# Side-chain replacements in a minibinder against a DUF5615 protein

The site on this target, a DUF5615 domain-containing protein from Bacteroidota, posed a mixed chemical problem. A binder had to satisfy the backbone hydrogen-bonding groups of a strand while covering an adjacent helical surface of aliphatic and charged side chains. All structures and effects on binding described here were computed predictions, and none was measured.

Target sequence: MKFLCDVHISYKLVNRLILLGFECIHVNNILNNWNTTDNEICSFADAGGFVVITKDADFRDSFLVRNTPKKLIKINLGNISNAELMDIIETNLAAIVKLDGYDSFLVEVDKNRLSYIAK

Starting binder, 85 residues: QIKLNKLVAKILFKFKNFKFVVIIKLDKDGVTLTAYFEGGKLEAIIPAPKKDGEKLEIKKIKAFGDGKDIEKFYNFIKDIRKEVN

The two are predicted to dock like this:
Amino acid sequence: MKFLCDVHISYKLVNRLILLGFECIHVNNILNNWNTTDNEICSFADAGGFVVITKDADFRDSFLVRNTPKKLIKINLGNISNAELMDIIETNLAAIVKLDGYDSFLVEVDKNRLSYIAK
Amino acid sequence: QIKLNKLVAKILFKFKNFKFVVIIKLDKDGVTLTAYFEGGKLEAIIPAPKKDGEKLEIKKIKAFGDGKDIEKFYNFIKDIRKEVN
Repeated sequence: MKFLCDVHISYKLVNRLILLGFECIHVNNILNNWNTTDNEICSFADAGGFVVITKDADFRDSFLVRNTPKKLIKINLGNISNAELMDIIETNLAAIVKLDGYDSFLVEVDKNRLSYIAK
Repeated sequence: QIKLNKLVAKILFKFKNFKFVVIIKLDKDGVTLTAYFEGGKLEAIIPAPKKDGEKLEIKKIKAFGDGKDIEKFYNFIKDIRKEVN
């Protein structure tokens, strides 16, 4: 499983996922560091089989309406600490990695709930 | 908590080979599963155990669809019950 972290995702999460043995890149490290459009991110992620990690509702709306990005983790917590976010991801990693068996999926991360849509 | 997370992983693993749309909600109260297939749907509710070490139960289960599809869901329900016990 490979991850692509959007501009608003801390490099601390990127480095943590790499430490756990996953390929993980930050959008600032590809293409146009600061001018990468949402469409370019979706195209890059789908072509490479990356799971997009974002806080941006535009990616969630695009998943639901346009079926891209194919693999998405949407963080619904605006003021969550990096430590709390990393703990939630690690605690649920066993379920998240099973999503590799699906063509597309959305994981929504809320304070007291995780929601999975997979097809 | 740990028991419910393992259950979600097992459900996702079991359903990956069936062309279902699977919706799972996991919170402190338990797991809610909805699976859609061409001719029907499966709904299940599996509450969190009241005490650590208690067996999980399927509180609610409904299946809608053709007879052949319902039989597939019944077999899946039996498999899920084995996994939660």

In the starting model, the binder's first strand paired with target Leu114, Tyr116 and Ala118, and its first helix lay along the target from Ala94 to Tyr102. Each variant was made from the best design so far, the incumbent, and compared with it.

## 1. F13D

By the model's reckoning, the F13D variant was a stronger binder than the starting design. Phe13, in the binder's first helix, had rested against target Lys98. Aspartate kept that contact and added a salt bridge, so pairing the lysine's charge probably explained the gain. The replacement was carried forward.

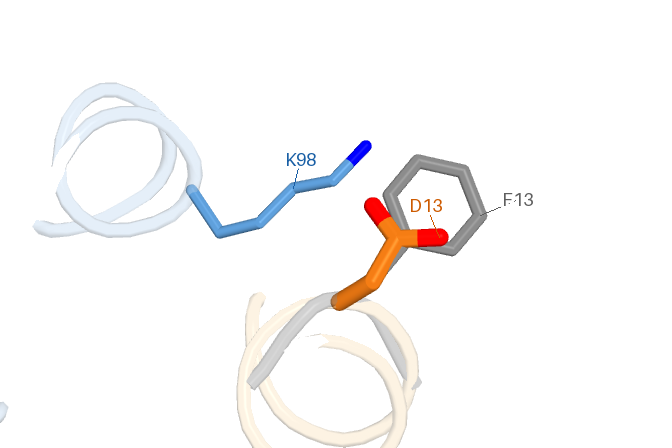
F13D beside target Lys98, with the old side chain gray, the new one orange and the target in blue. Only one of the repeated predictions is pictured each time, with dashes for its possible hydrogen bonds; the text counts only contacts that most of the models share.

## 2. V8M, A9Y and F20D

Together, V8M, A9Y and F20D were predicted to be strongly unfavorable. In the binder's first helix, Val8 had contacted target Ala95 and Tyr116, and Ala9 target Ala94 and Ala95. Binder loop residue Phe20 had only grazed the target. The variant could not be placed reliably and was dropped. Larger side chains may have crowded the closely apposed helices, but no replacement was isolated.

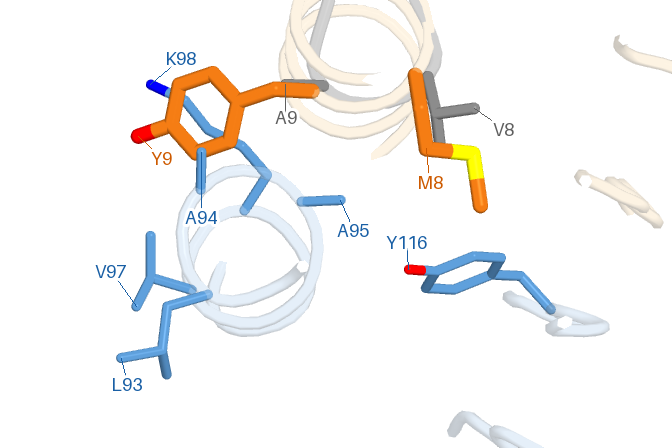
A9Y and V8M laid onto the earlier design's pose, with target Leu93, Ala94, Ala95, Val97, Lys98 and Tyr116.

## 3. I24F

For I24F, the prediction was a large impairment. Ile24, in the binder's first strand, had both packed against target Tyr116 and hydrogen-bonded to its backbone. No dependable complex emerged with phenylalanine, so isoleucine stayed. A compact, β-branched side chain suits a strand, and the ring may have lacked room.

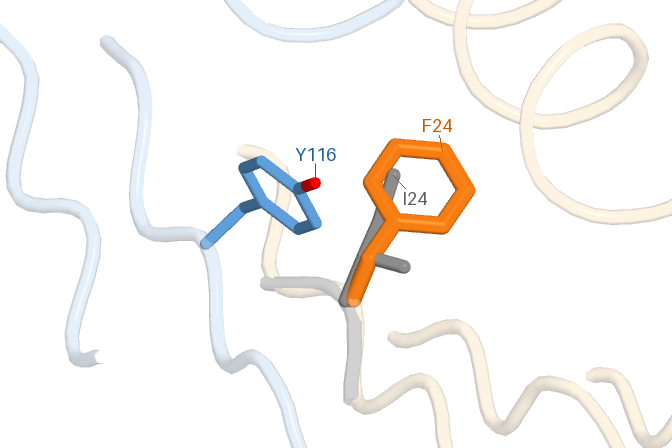
I24F beside target Tyr116.

## 4. N5Y

With N5Y, the binder was expected to bind far worse. Asn5, in its first helix, had only brushed target Thr91 and Asn92, and the variant's binding mode was uncertain. Such light contact explained little, although tyrosine may have been too bulky there. Asparagine was retained.

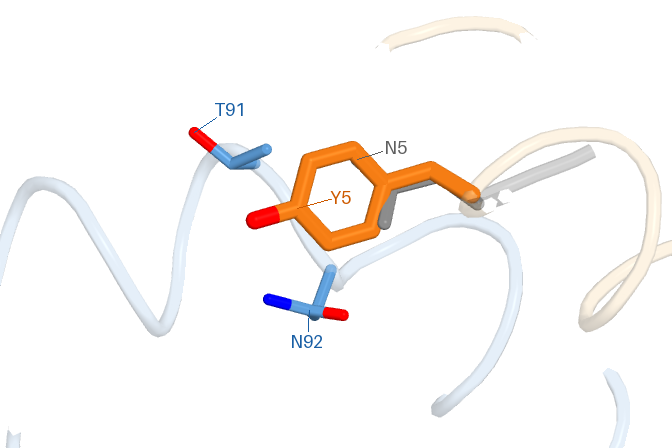
N5Y near target Thr91 and Asn92.

## 5. F20D, V21E and L42Y

The predicted outcome of F20D, V21E and L42Y was a large gain of affinity. In the binder's loop, Val21 had contacted target Lys119, whereas Glu21 also reached target Ile117. Binder position 20 still grazed target Ala118 and Lys119, and position 42, in the third strand, had no lasting target contact before or after.

An acidic loop may have complemented the nearby lysine, but no salt bridge appeared and the credit could not be divided. All three replacements entered the incumbent.

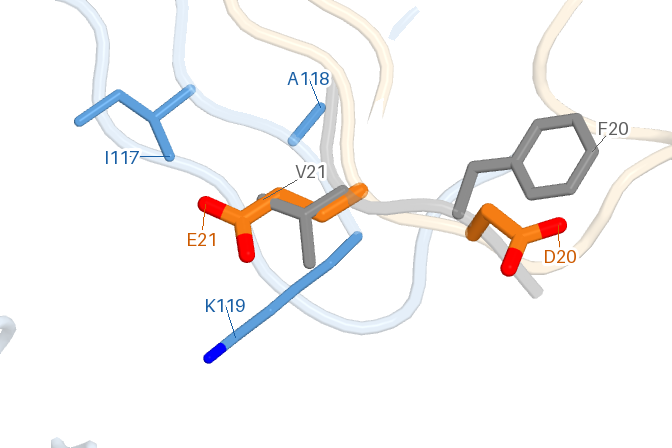
V21E and F20D with target Ile117, Ala118 and Lys119.

## 6. L12M

Relative to the incumbent, L12M made a far poorer binder in the model. Leu12, in the binder's first helix, had nestled among target Ala95, Leu99, Tyr102 and Tyr116. Methionine lost the Ala95 contact, as did binder Val8, and binder Lys16 parted from target Gly101. The branched leucine, which was kept, apparently seated the helix better than a flexible, linear chain.

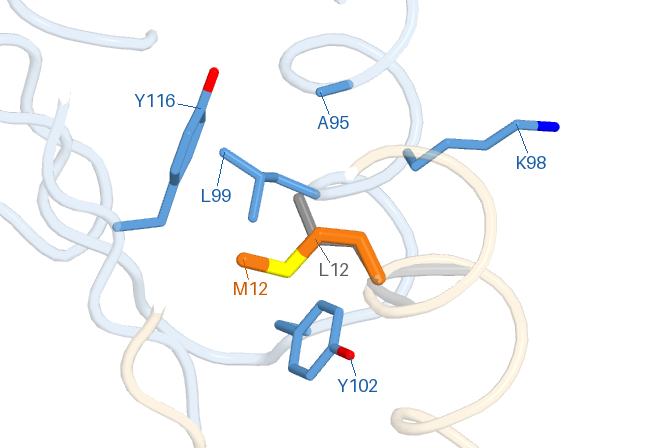
L12M among target Ala95, Lys98, Leu99, Tyr102 and Tyr116.

## 7. L26E

The model rated the L26E variant about as good a binder as the incumbent. Either residue in the binder's first strand hydrogen-bonded to target Leu114 through the backbone, which plausibly explained the tolerance. Binder Leu12 gained contact with target Lys98 without evident benefit, and the incumbent stood.

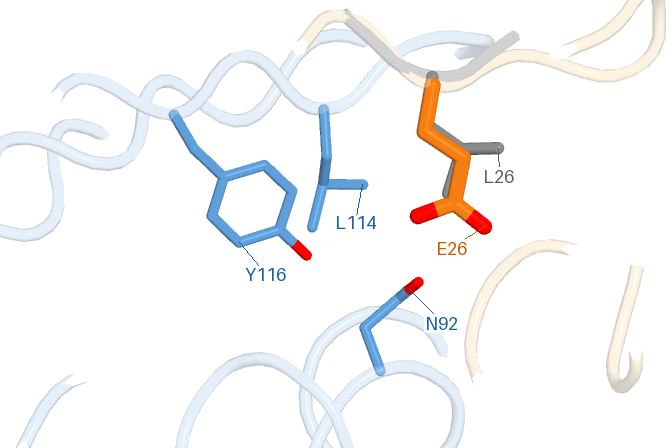
L26E with target Asn92, Leu114 and Tyr116.

## 8. A9K, I23L and I24L

The combination of A9K, I23L and I24L was computed to be strongly unfavorable. Binder Ala9 had faced the target helix, while binder Ile23 and Ile24 had contacted target Ile117 and Tyr116, respectively. The variant yielded no trustworthy arrangement and was discarded. Crowding by lysine or loss of β-branching in the strand could have been responsible.

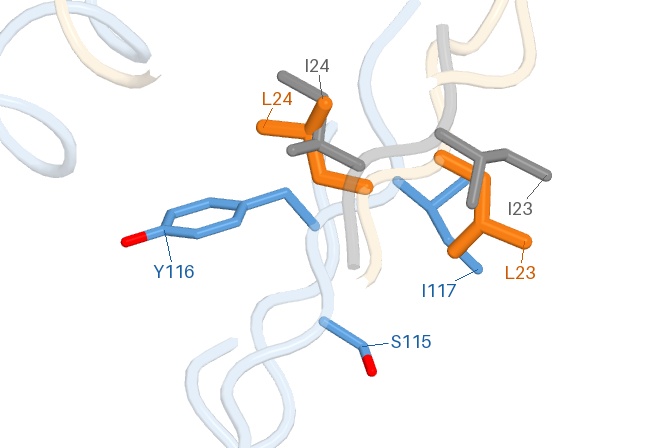
I23L and I24L laid onto the earlier design's pose, with target Ser115, Tyr116 and Ile117.

## 9. K25Y and R81L

For K25Y with R81L, the model indicated a probable improvement. Lys25, in the binder's first strand, had only skimmed target Leu114 and Ser115, whereas tyrosine lay against target Arg113 and Ser115. Binder Asn5 also gained a hydrogen bond to the backbone of target Thr91. Position 81, in the binder's second helix, made no persistent target contact with either side chain.

A neutral ring plausibly suited the arginine better than another positive charge, although K25Y was not tested alone. Both replacements were carried forward.

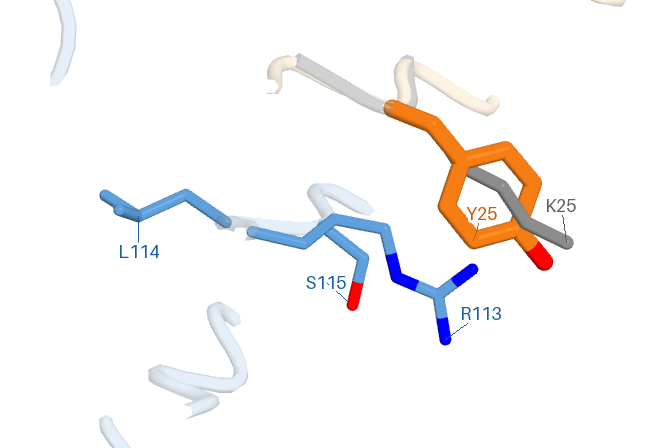
K25Y with target Arg113, Leu114 and Ser115.

## 10. F15I and D20W

With F15I and D20W, the binder was expected to bind much worse. Before and after, its helix position 15 merely grazed target Tyr102, and its loop position 20 target Ala118 and Lys119. Elsewhere, binder Asn5, Leu12 and Lys16 lost interactions with target Thr91, Tyr102 and Gly101, respectively. This suggested a shifted helix, attributable to neither replacement individually, and neither was kept.

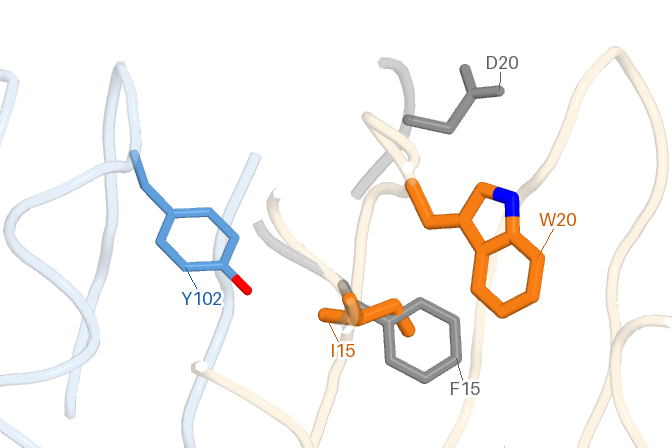
D20W and F15I with target Tyr102.

## 11. D27N

The predicted outcome of D27N was essentially unchanged affinity. Both residues, in the binder's first strand, rested against target Arg113. The starting design's salt bridge there was already absent from the incumbent, which may explain why the charge was dispensable. Aspartate remained.

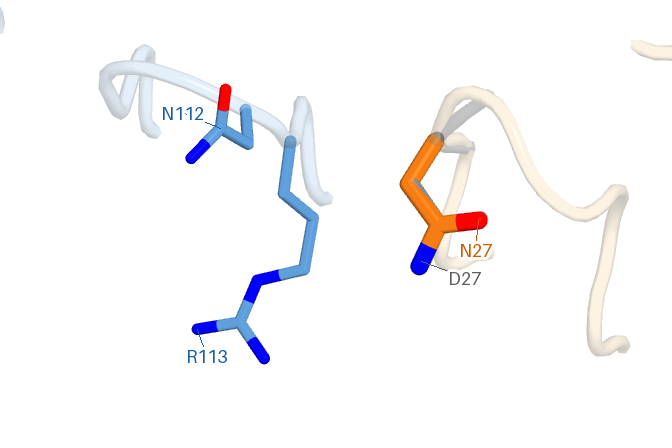
D27N beside target Asn112 and Arg113.

## 12. L12Y

Compared with the incumbent, L12Y gave a poorer predicted binder. Tyrosine lost leucine's contact with target Ala95 but reached target Ala118 and hydrogen-bonded to the backbone of target Tyr116. Meanwhile, binder Val22 lost its packing against target Tyr102 and Ala118. The larger ring seemed to gain contacts at a neighbor's expense, and leucine stayed.

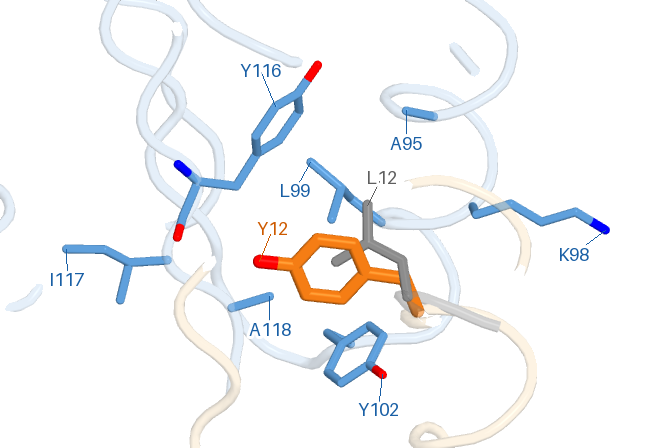
L12Y among target Ala95, Lys98, Leu99, Tyr102, Tyr116, Ile117 and Ala118.

## 13. K16M

By the model's estimate, the K16M variant bound about as well as the incumbent. At this position in the binder's first helix, methionine preserved both the packing against target Gly101 and Tyr102 and the backbone hydrogen bond to the latter. These contacts apparently needed no positive charge. The incumbent was unchanged.

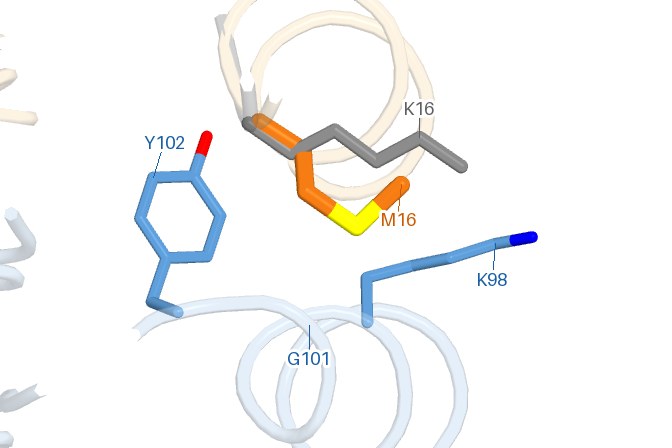
K16M with target Lys98, Gly101 and Tyr102.

## 14. I70T

I70T was predicted to be favorable and joined the incumbent. Neither isoleucine nor threonine at this position in the binder's second helix made sustained contact with the target, so the interface did not explain the gain.

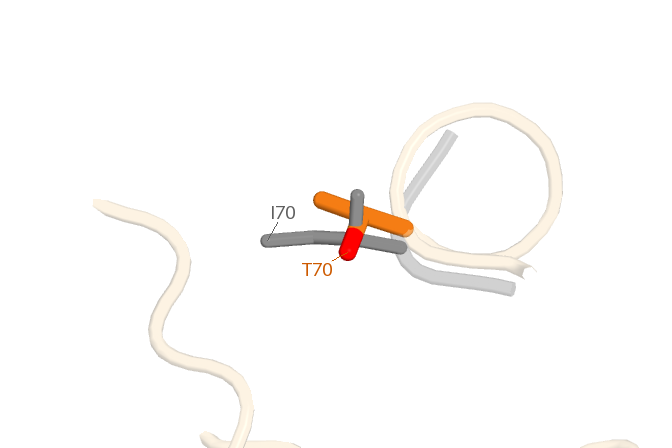
I70T, with no target residue close enough to be drawn.

## 15. V22F

For V22F, the model indicated a severe impairment. Like valine, phenylalanine in the binder's first strand contacted target Tyr102 and Ala118 and paired with the latter's backbone. However, binder Leu12 no longer packed against target Tyr102, suggesting that the ring intruded on shared space. Valine was kept.

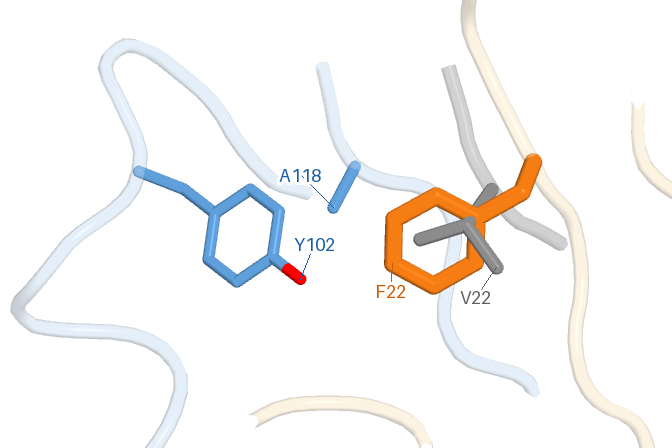
V22F with target Tyr102 and Ala118.

## 16. I23V

With I23V, the binder was expected to bind about equally well. Valine preserved the first strand's contact with target Ile117 and is also β-branched, so isoleucine's extra carbon seemed to contribute little. The replacement was not adopted.

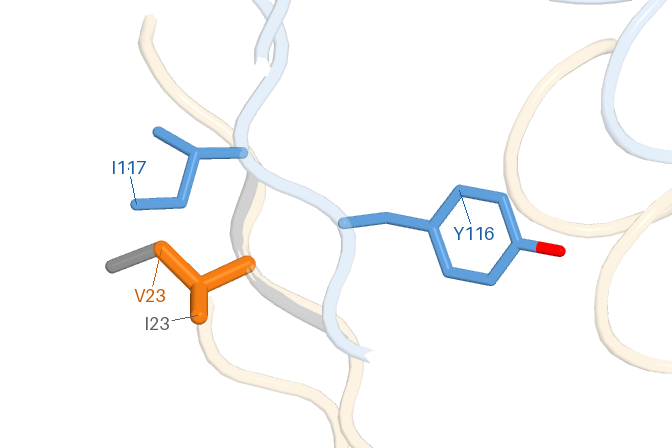
I23V beside target Tyr116 and Ile117.

## 17. A9V, K16M and V22W

The computed outcome of A9V, K16M and V22W was a loss of affinity. Binder Val9 touched target Ala94 as well as Ala95, and Met16 kept lysine's contacts. Binder Trp22 extended its packing to target Tyr116 and Ile117 but lost the backbone hydrogen bond to Ala118.

Binder Phe15 gained a backbone hydrogen bond to target Tyr102, but Leu12 lost packing against target Tyr102 and Tyr116, and Val8 against target Ala95. Crowding by tryptophan would fit the V22F result, although it was not isolated. The variant was set aside.

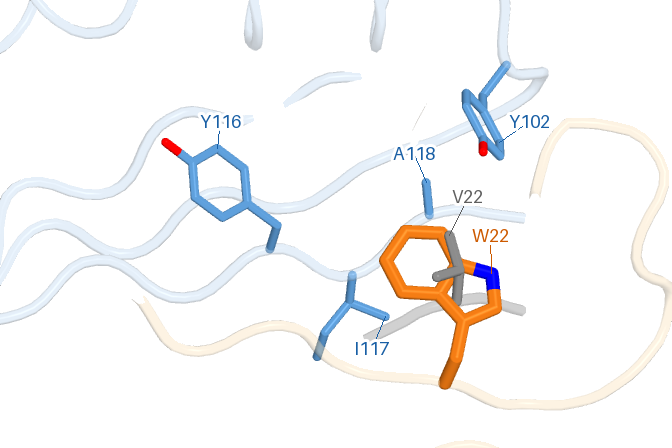
V22W with target Tyr102, Tyr116, Ile117 and Ala118.

## The final design and the target's preferences

Variant 14 was the best overall and was predicted to bind far better than the start. It carried F13D, F20D, V21E, K25Y, L42Y, I70T and R81L.

Final sequence: QIKLNKLVAKILDKFKNFKDEVIIYLDKDGVTLTAYFEGGKYEAIIPAPKKDGEKLEIKKIKAFGDGKDTEKFYNFIKDILKEVN

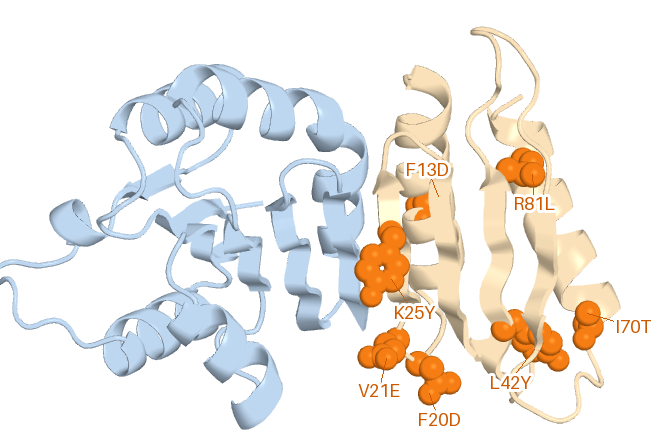
The final complex, with the target pale blue, the binder pale orange and side chains that differ from the start as orange spheres.

The predictions favored a binder whose positions 22, 24 and 26 paired with the target strand, alongside a closely fitted aliphatic core. That core comprised binder Leu12, Val22 and Ile24 around target Tyr102 and Tyr116, with the small binder residues Val8 and Ala9 against target Ala95. At the rim, they favored an acid at binder position 13, facing target Lys98. Acids at binder positions 20 and 21 and tyrosine at 25 were supported only in combinations, and the benefit of Thr70 was unexplained.

Binder positions 16, 23, 26 and 27 each tolerated the one replacement tested alone. The predictions argued against aromatic rings at binder positions 5, 12, 22 and 24, against methionine at 12, and more generally against changes that loosened the packing of binder Leu12.